# Antibody contacts with a sigma-70 region 4 protein

The target was an RNA polymerase sigma-70 region 4 domain-containing protein from Bacillaceae.

Target sequence: MVQGTMSAFEYFVKQLDYQVQTLEMILSMKEEGKSVEEISEFVGVSPTEVNKARPKHLEVAKEDLNRYQRRLKRGL

Starting antibody Fv, numbered sequentially along each chain: VH: EVQLVESGGGLVQPGGSLRLSCAASGFTISDYHMHWVRQSPGKGLEWVARINLSFGATRYADSVKGRFTISADTSKNTAYLQMNSLRAEDTAIYYCSRSPQRGPSQFDYWGQGTLVTVSS VL: DIQMTQSPILLSASVGDRVTITCRASQDIYRFLAWYQQRTNGSPRLLIYSYYLLASGVPSRFSGSRSGTDFTLTISSLQPEDIADYYCQQLFSEKSTFGAGTKVEIK

Modelled complex:
Amino acid sequence: MVQGTMSAFEYFVKQLDYQVQTLEMILSMKEEGKSVEEISEFVGVSPTEVNKARPKHLEVAKEDLNRYQRRLKRGL
Amino acid sequence: EVQLVESGGGLVQPGGSLRLSCAASGFTISDYHMHWVRQSPGKGLEWVARINLSFGATRYADSVKGRFTISADTSKNTAYLQMNSLRAEDTAIYYCSRSPQRGPSQFDYWGQGTLVTVSS
Amino acid sequence: DIQMTQSPILLSASVGDRVTITCRASQDIYRFLAWYQQRTNGSPRLLIYSYYLLASGVPSRFSGSRSGTDFTLTISSLQPEDIADYYCQQLFSEKSTFGAGTKVEIK
Repeated sequence: MVQGTMSAFEYFVKQLDYQVQTLEMILSMKEEGKSVEEISEFVGVSPTEVNKARPKHLEVAKEDLNRYQRRLKRGL
Repeated sequence: EVQLVESGGGLVQPGGSLRLSCAASGFTISDYHMHWVRQSPGKGLEWVARINLSFGATRYADSVKGRFTISADTSKNTAYLQMNSLRAEDTAIYYCSRSPQRGPSQFDYWGQGTLVTVSS
Repeated sequence: DIQMTQSPILLSASVGDRVTITCRASQDIYRFLAWYQQRTNGSPRLLIYSYYLLASGVPSRFSGSRSGTDFTLTISSLQPEDIADYYCQQLFSEKSTFGAGTKVEIK
């Protein structure tokens, strides 16, 4: 992780993008029939987090990420 | 400053064994997945093994399963690759690398590599 | 296993040219693609992860994009220090795999 000064908004957008990537990995592996244990180990999330992940969570996160990334680009 | 330094490569006869070391500095290896990747003219870059210290899990490429063992000593901040029953096709430069434990698994830092030559 | 087909194998270009390297995955790998640079006698260096995100310290002339299972690395204006081999890697499966590489040289 890069240390140093980063705007709070840049940090928020990076954290949201990380959440989107994590959800995509979880849901993709579920769709391919991987077990909760396999997903938990590979993605580095708890079995509870695996079980709770839903397509709607990913869609909302993607919508937010897209909106905030556009704002970040304009605010450079 | 993140650094990974491989050692232990050398010339070995088929059927022989070698142990590679990957000394890490600038980060704690238990916070990452640790990997071995090898590179040869015939096969290019080939992922070999991964250790996930948080889960105590290991994974291996099919080509090395049963012959190679990845391990780590957190007190020395060092990962290892024990290579047994070596074959000519194991001849390669062996790199260690790390990846995030959560989410996408990009290999963000690599060592300089150590050469393993398996020849009669 | 997921195979990564990289093209071209060899790319000759002039300084300042726009350079494009492609990788095709044998199945959907979603966003889980990284690009690496390897200079002569060097080790791989991460350029891009999640197909479009620049790694720390990587010049902005490097960019990545995706269309389905086709992934592209672009160098907008080739510099002499960009002479290297370039590799893609899929990171979707536990058994990660790499493309065969693209050698970029100055003509």

All structures and binding effects here are model predictions, and experiments might show otherwise.

## Around target Glu41 and Ser28

The first variant put lysine in place of heavy Arg50 and leucine in place of light Phe92, and predicted affinity fell. Arg50 had formed a salt bridge with target Glu41, while Phe92 had rested against target Ser28 and Glu32. The variant could not be placed reliably, leaving the cause unclear.

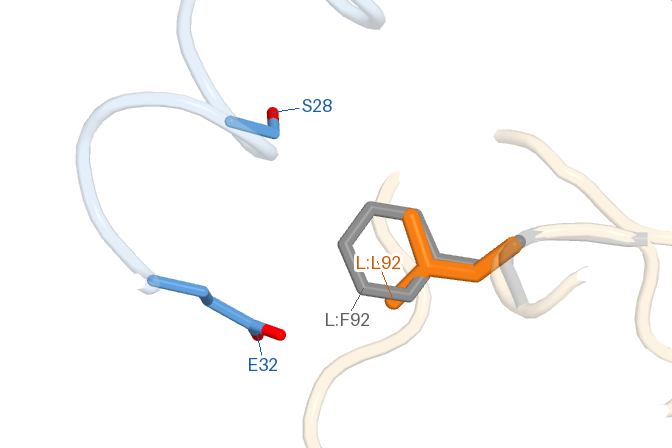
Light Phe92 to leucine near Ser28 and Glu32, overlaid on the earlier pose, with the old side chain gray, the new orange and target residues blue. Dashes in these pictures mark polar contacts in a single prediction; the discussion ignores those that don't recur across predictions.

Tyrosine in place of heavy Phe55, with glutamine in place of heavy Arg59, was predicted to be harmful. Phe55 had lain against target Ser40 and Glu41, and Arg59 had paired with Glu41. Losing that charge may have mattered, but no dependable pose emerged.

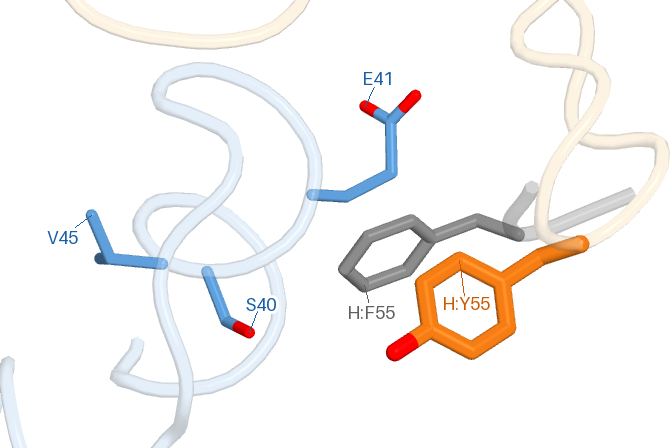
Heavy Phe55 to tyrosine, overlaid on the earlier pose, near target Ser40, Glu41 and Val45.

Alanine in place of heavy Phe55 and threonine in place of heavy Gln101 were together expected to hurt. Gln101 had only grazed target Val43 and Gly44, so removing the Phe55 ring was the likelier cause, though the pose was again uncertain.

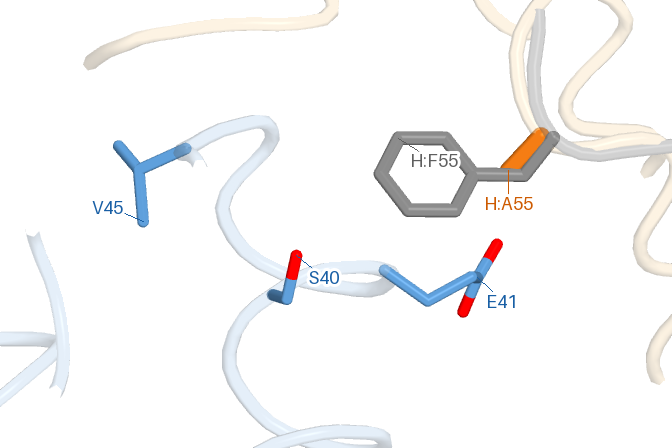
Heavy Phe55 to alanine, overlaid on the earlier pose, near target Ser40, Glu41 and Val45.

With glutamine in place of heavy His33 and serine in place of light Tyr30, predicted affinity hardly moved. Glutamine, like histidine, only brushed target Glu41 and Phe42. Serine gave up most of the tyrosine's contact with target Ser28, perhaps offset by new packing from heavy Phe55 and Pro104. The starting design remained the current lead.

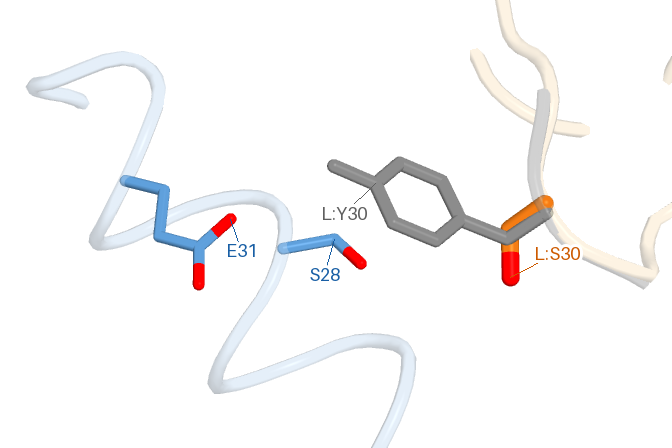
Light Tyr30 to serine beside target Ser28 and Glu31.

Lysine in place of light Tyr30, with leucine in place of light Phe92, strengthened the modelled interaction, and both were carried forward. The new side chains made only faint contact, lysine with target Glu31 and leucine with Ser28. Heavy His33 and Arg50 now packed against target Phe42, although heavy Arg102 lost its salt bridge to target Glu49. Shedding the rings may have let the antibody settle differently. Leucine's presence here also cast suspicion on heavy Lys50 in the first variant.

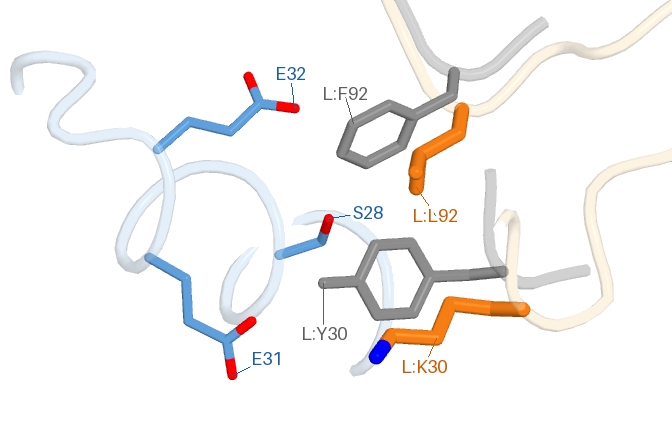
Light Phe92 to leucine and Tyr30 to lysine, with target Ser28, Glu31 and Glu32.

## The heavy loops and the target surface from Tyr18 to Glu49

Arginine in place of heavy His33, on its own, increased predicted affinity and joined the current lead. In CDR-H1, histidine had simply leaned on target Phe42, whereas arginine hydrogen-bonded to the backbone of Phe42 and Val43. These residues end a helix, where free carbonyls plausibly suit a long, positive donor. Heavy Phe55 also gained contact with target Gly44 and Val45, while heavy Asn52 lost its hydrogen bonds to Glu41.

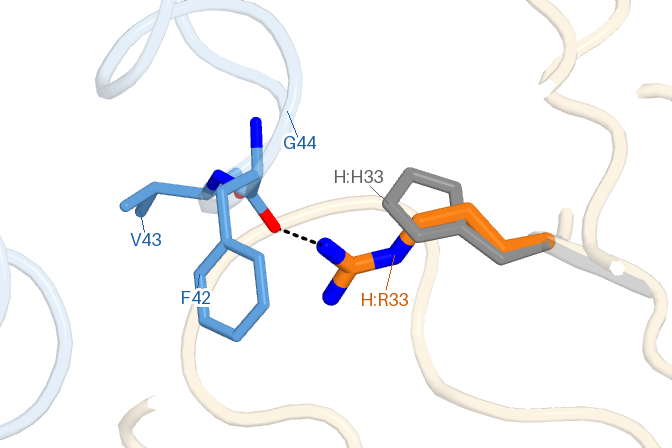
Heavy His33 to arginine near target Phe42, Val43 and Gly44, with the old binder overlaid on the new pose.

Predicted affinity decreased with lysine in place of heavy Arg102 and aspartate in place of light Leu92. Lysine preserved the backbone hydrogen bond to target Tyr18 and the Glu49 salt bridge, which had returned in the current lead. Aspartate lost the leucine's packing against target Met25, and heavy Arg33 lost its bond to Val43. A carboxylate near this partly greasy, largely acidic surface seemed the more probable culprit.

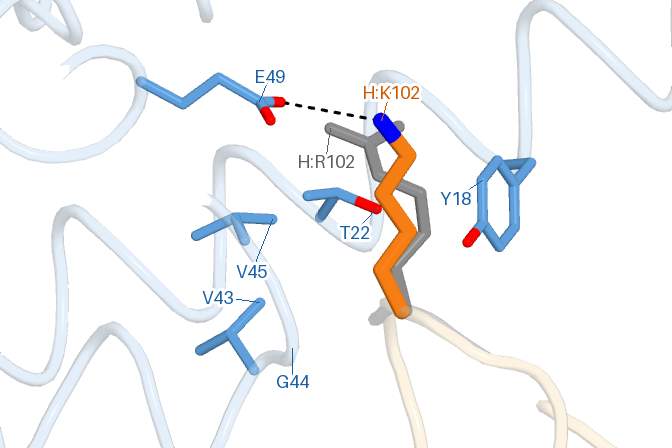
Heavy Arg102 to lysine among target Tyr18, Thr22, Val43, Gly44, Val45 and Glu49.

Serine in place of heavy Asn52 and leucine in place of heavy Gly103 were predicted to be helpful, and both were kept. Position 52 had little contact before or after. At the tip of CDR-H3, leucine retained glycine's backbone hydrogen bond with target Val43 and added packing against Tyr18, Gln21 and Met25. Covering that mostly hydrophobic patch was a plausible source of the gain. Heavy Arg33 also switched a backbone bond from Val43 to Glu41.

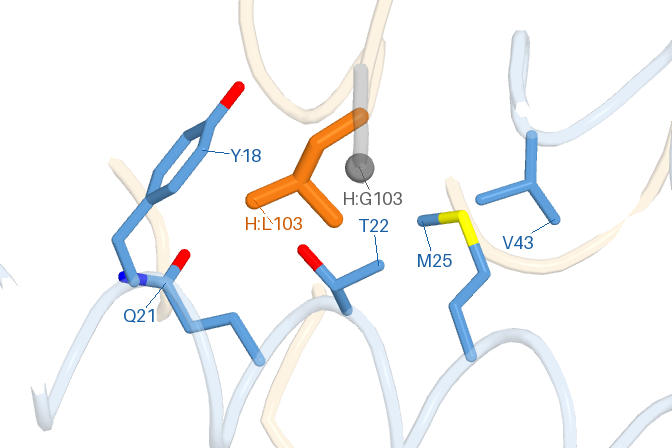
Heavy Gly103 to leucine among target Tyr18, Gln21, Thr22, Met25 and Val43.

Glycine in place of heavy Leu103, with histidine in place of light Lys30, made predicted affinity fall sharply. Histidine touched target Ser28 as lysine had. Glycine kept the Val43 backbone bond but gave up the packing on Tyr18, Gln21 and Met25, and heavy Arg33 lost contacts too. This supported a role for the leucine without isolating it.

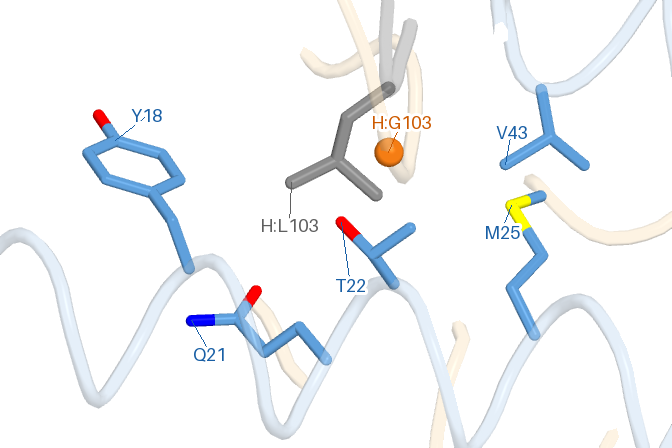
Heavy Leu103 to glycine among target Tyr18, Gln21, Thr22, Met25 and Val43.

The modelled interaction weakened with alanine in place of heavy Arg33 and isoleucine in place of heavy Phe55. Alanine could not reach the backbone of target Glu41 and Phe42. Isoleucine kept the ring's contact with Glu41 but not with Ser40 or Gly44, and the heavy Arg50 salt bridge disappeared. Either substitution could have contributed.

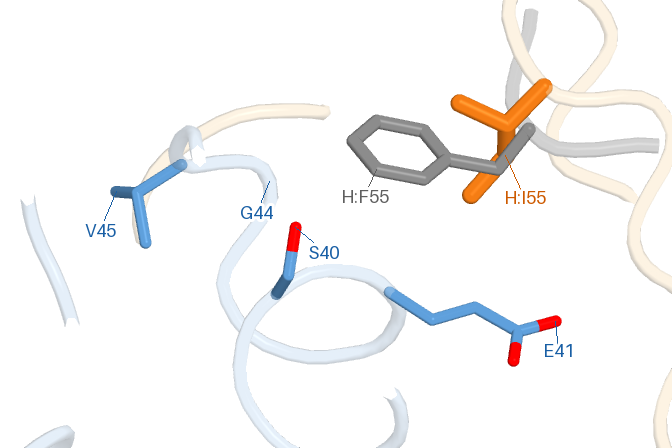
Heavy Phe55 to isoleucine beside target Ser40, Glu41, Gly44 and Val45.

Valine in place of heavy Arg102 was by itself predicted to be harmful. Arginine had stretched along target Tyr18 and Val45 to pair with Glu49, whereas valine merely skimmed Val43 through Val45. Since lysine had also reached Glu49, length and positive charge appeared to matter here.

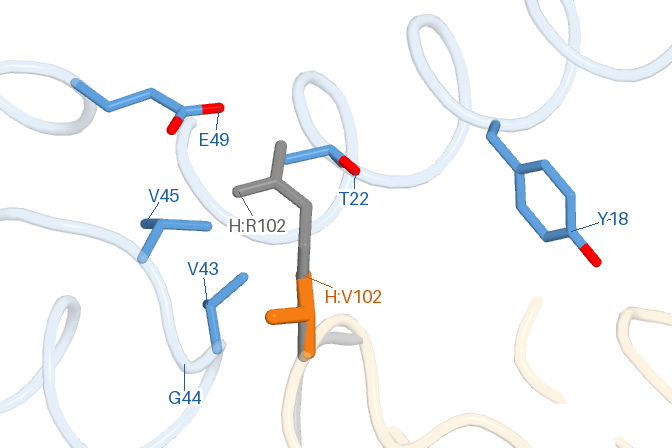
Heavy Arg102 to valine among target Tyr18, Thr22, Val43, Gly44, Val45 and Glu49.

Tyrosine in place of heavy Arg33 and histidine in place of light Arg31 were expected to hurt badly. The heavy arginine had held the backbone of target Glu41 and Phe42; the light one had paired with target Asp17 and lain along Gln21 and Glu24. No trustworthy pose remained to show which loss mattered more.

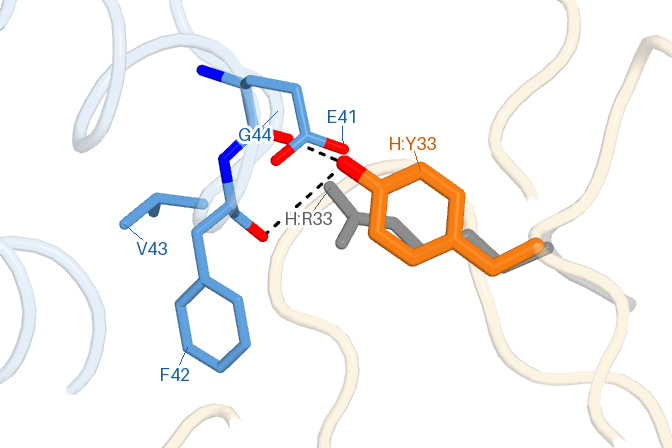
Heavy Arg33 to tyrosine near target Glu41, Phe42, Val43 and Gly44.

## CDR-H2 and the light-chain edge

Predicted affinity rose with serine in place of heavy Ala57 and aspartate in place of light Tyr51, giving a new current lead. Serine kept alanine's packing against target Glu41 and added a hydrogen bond, as suits a hydroxyl beside a carboxylate. Neither residue at light 51 made lasting contact, so the contacts offered no explanation for any effect it had.

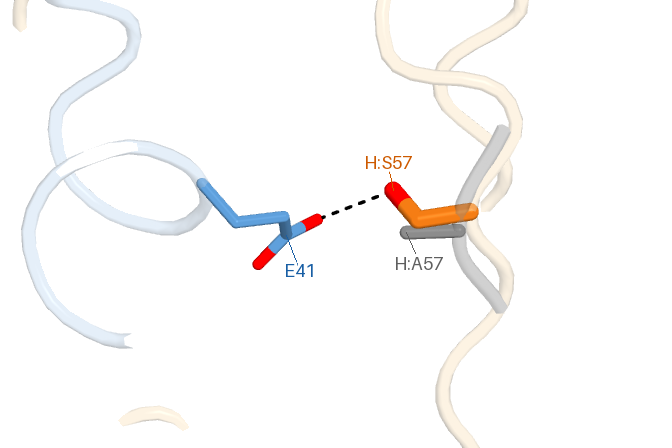
Heavy Ala57 to serine beside target Glu41.

Proline in place of light Arg31, with phenylalanine in place of light Leu53, greatly weakened the modelled interaction. Proline lost the salt bridge to target Asp17 and the packing on Gln21, and may have distorted CDR-L1. Phenylalanine pressed against Asp17, which leucine had scarcely reached, but offered it no countercharge.

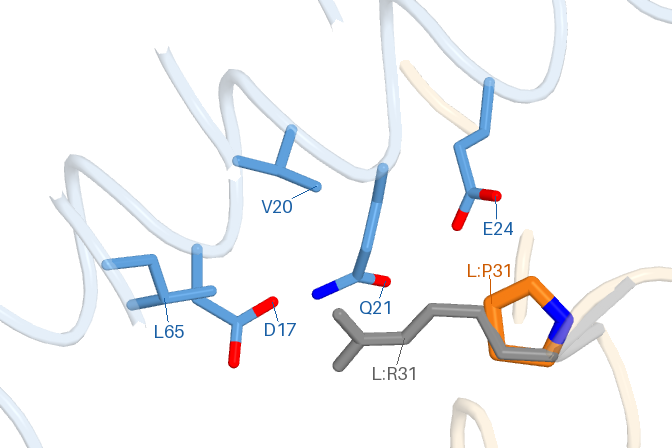
Light Arg31 to proline near target Asp17, Val20, Gln21, Glu24 and Leu65.

Valine in place of light Lys30 was predicted to be harmless but no improvement, so lysine stayed. Valine kept the contact with target Glu24 and lost that with Ser28, while light Arg31 gained a salt bridge to Glu24. A charge at position 30 seemed dispensable.

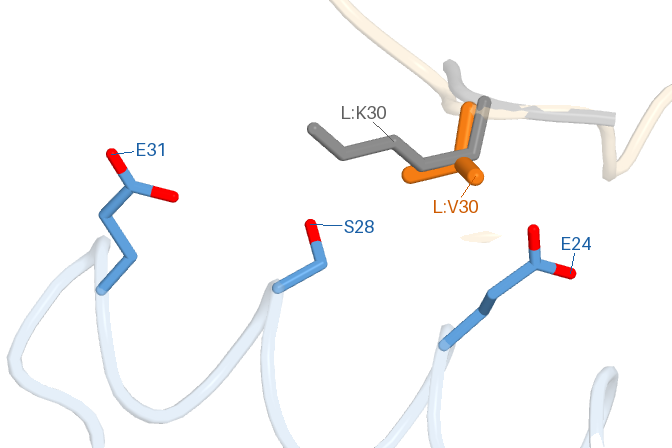
Light Lys30 to valine near target Glu24, Ser28 and Glu31.

## What the target favors

The best design carried heavy Arg33, Ser52, Ser57 and Leu103 with light Lys30, Asp51 and Leu92. Its predicted affinity was far above that of the start, and its interface was modelled with confidence.

Final sequence: VH: EVQLVESGGGLVQPGGSLRLSCAASGFTISDYRMHWVRQSPGKGLEWVARISLSFGSTRYADSVKGRFTISADTSKNTAYLQMNSLRAEDTAIYYCSRSPQRLPSQFDYWGQGTLVTVSS VL: DIQMTQSPILLSASVGDRVTITCRASQDIKRFLAWYQQRTNGSPRLLIYSDYLLASGVPSRFSGSRSGTDFTLTISSLQPEDIADYYCQQLLSEKSTFGAGTKVEIK

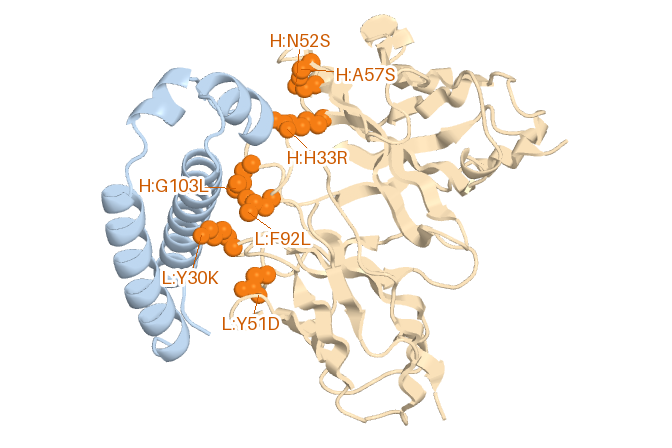
The final complex, with the target pale blue, the binder pale orange and side chains differing from the start as orange spheres.

The predictions favored positive charge and hydrogen-bond donors around a hydrophobic center. Target Glu41 was met by heavy Arg50, Arg59 and Ser57, the neighboring backbone by heavy Arg33, Glu49 by heavy Arg102, and Asp17 by light Arg31. Between these sites, the models favored leucine at heavy 103 against target Tyr18, Gln21 and Met25, with its backbone bonded to Val43. Phenylalanine at heavy 55 covered target Ser40 to Gly44, while light 30 and 92 needed no ring.

The predictions argued against shortening or neutralizing those arginines, removing the heavy 103 side chain, replacing heavy Phe55, or putting an acid at light 92. Only the gain from heavy Arg33 and the cost of heavy Val102 were isolated; the other preferences rested mainly on paired substitutions.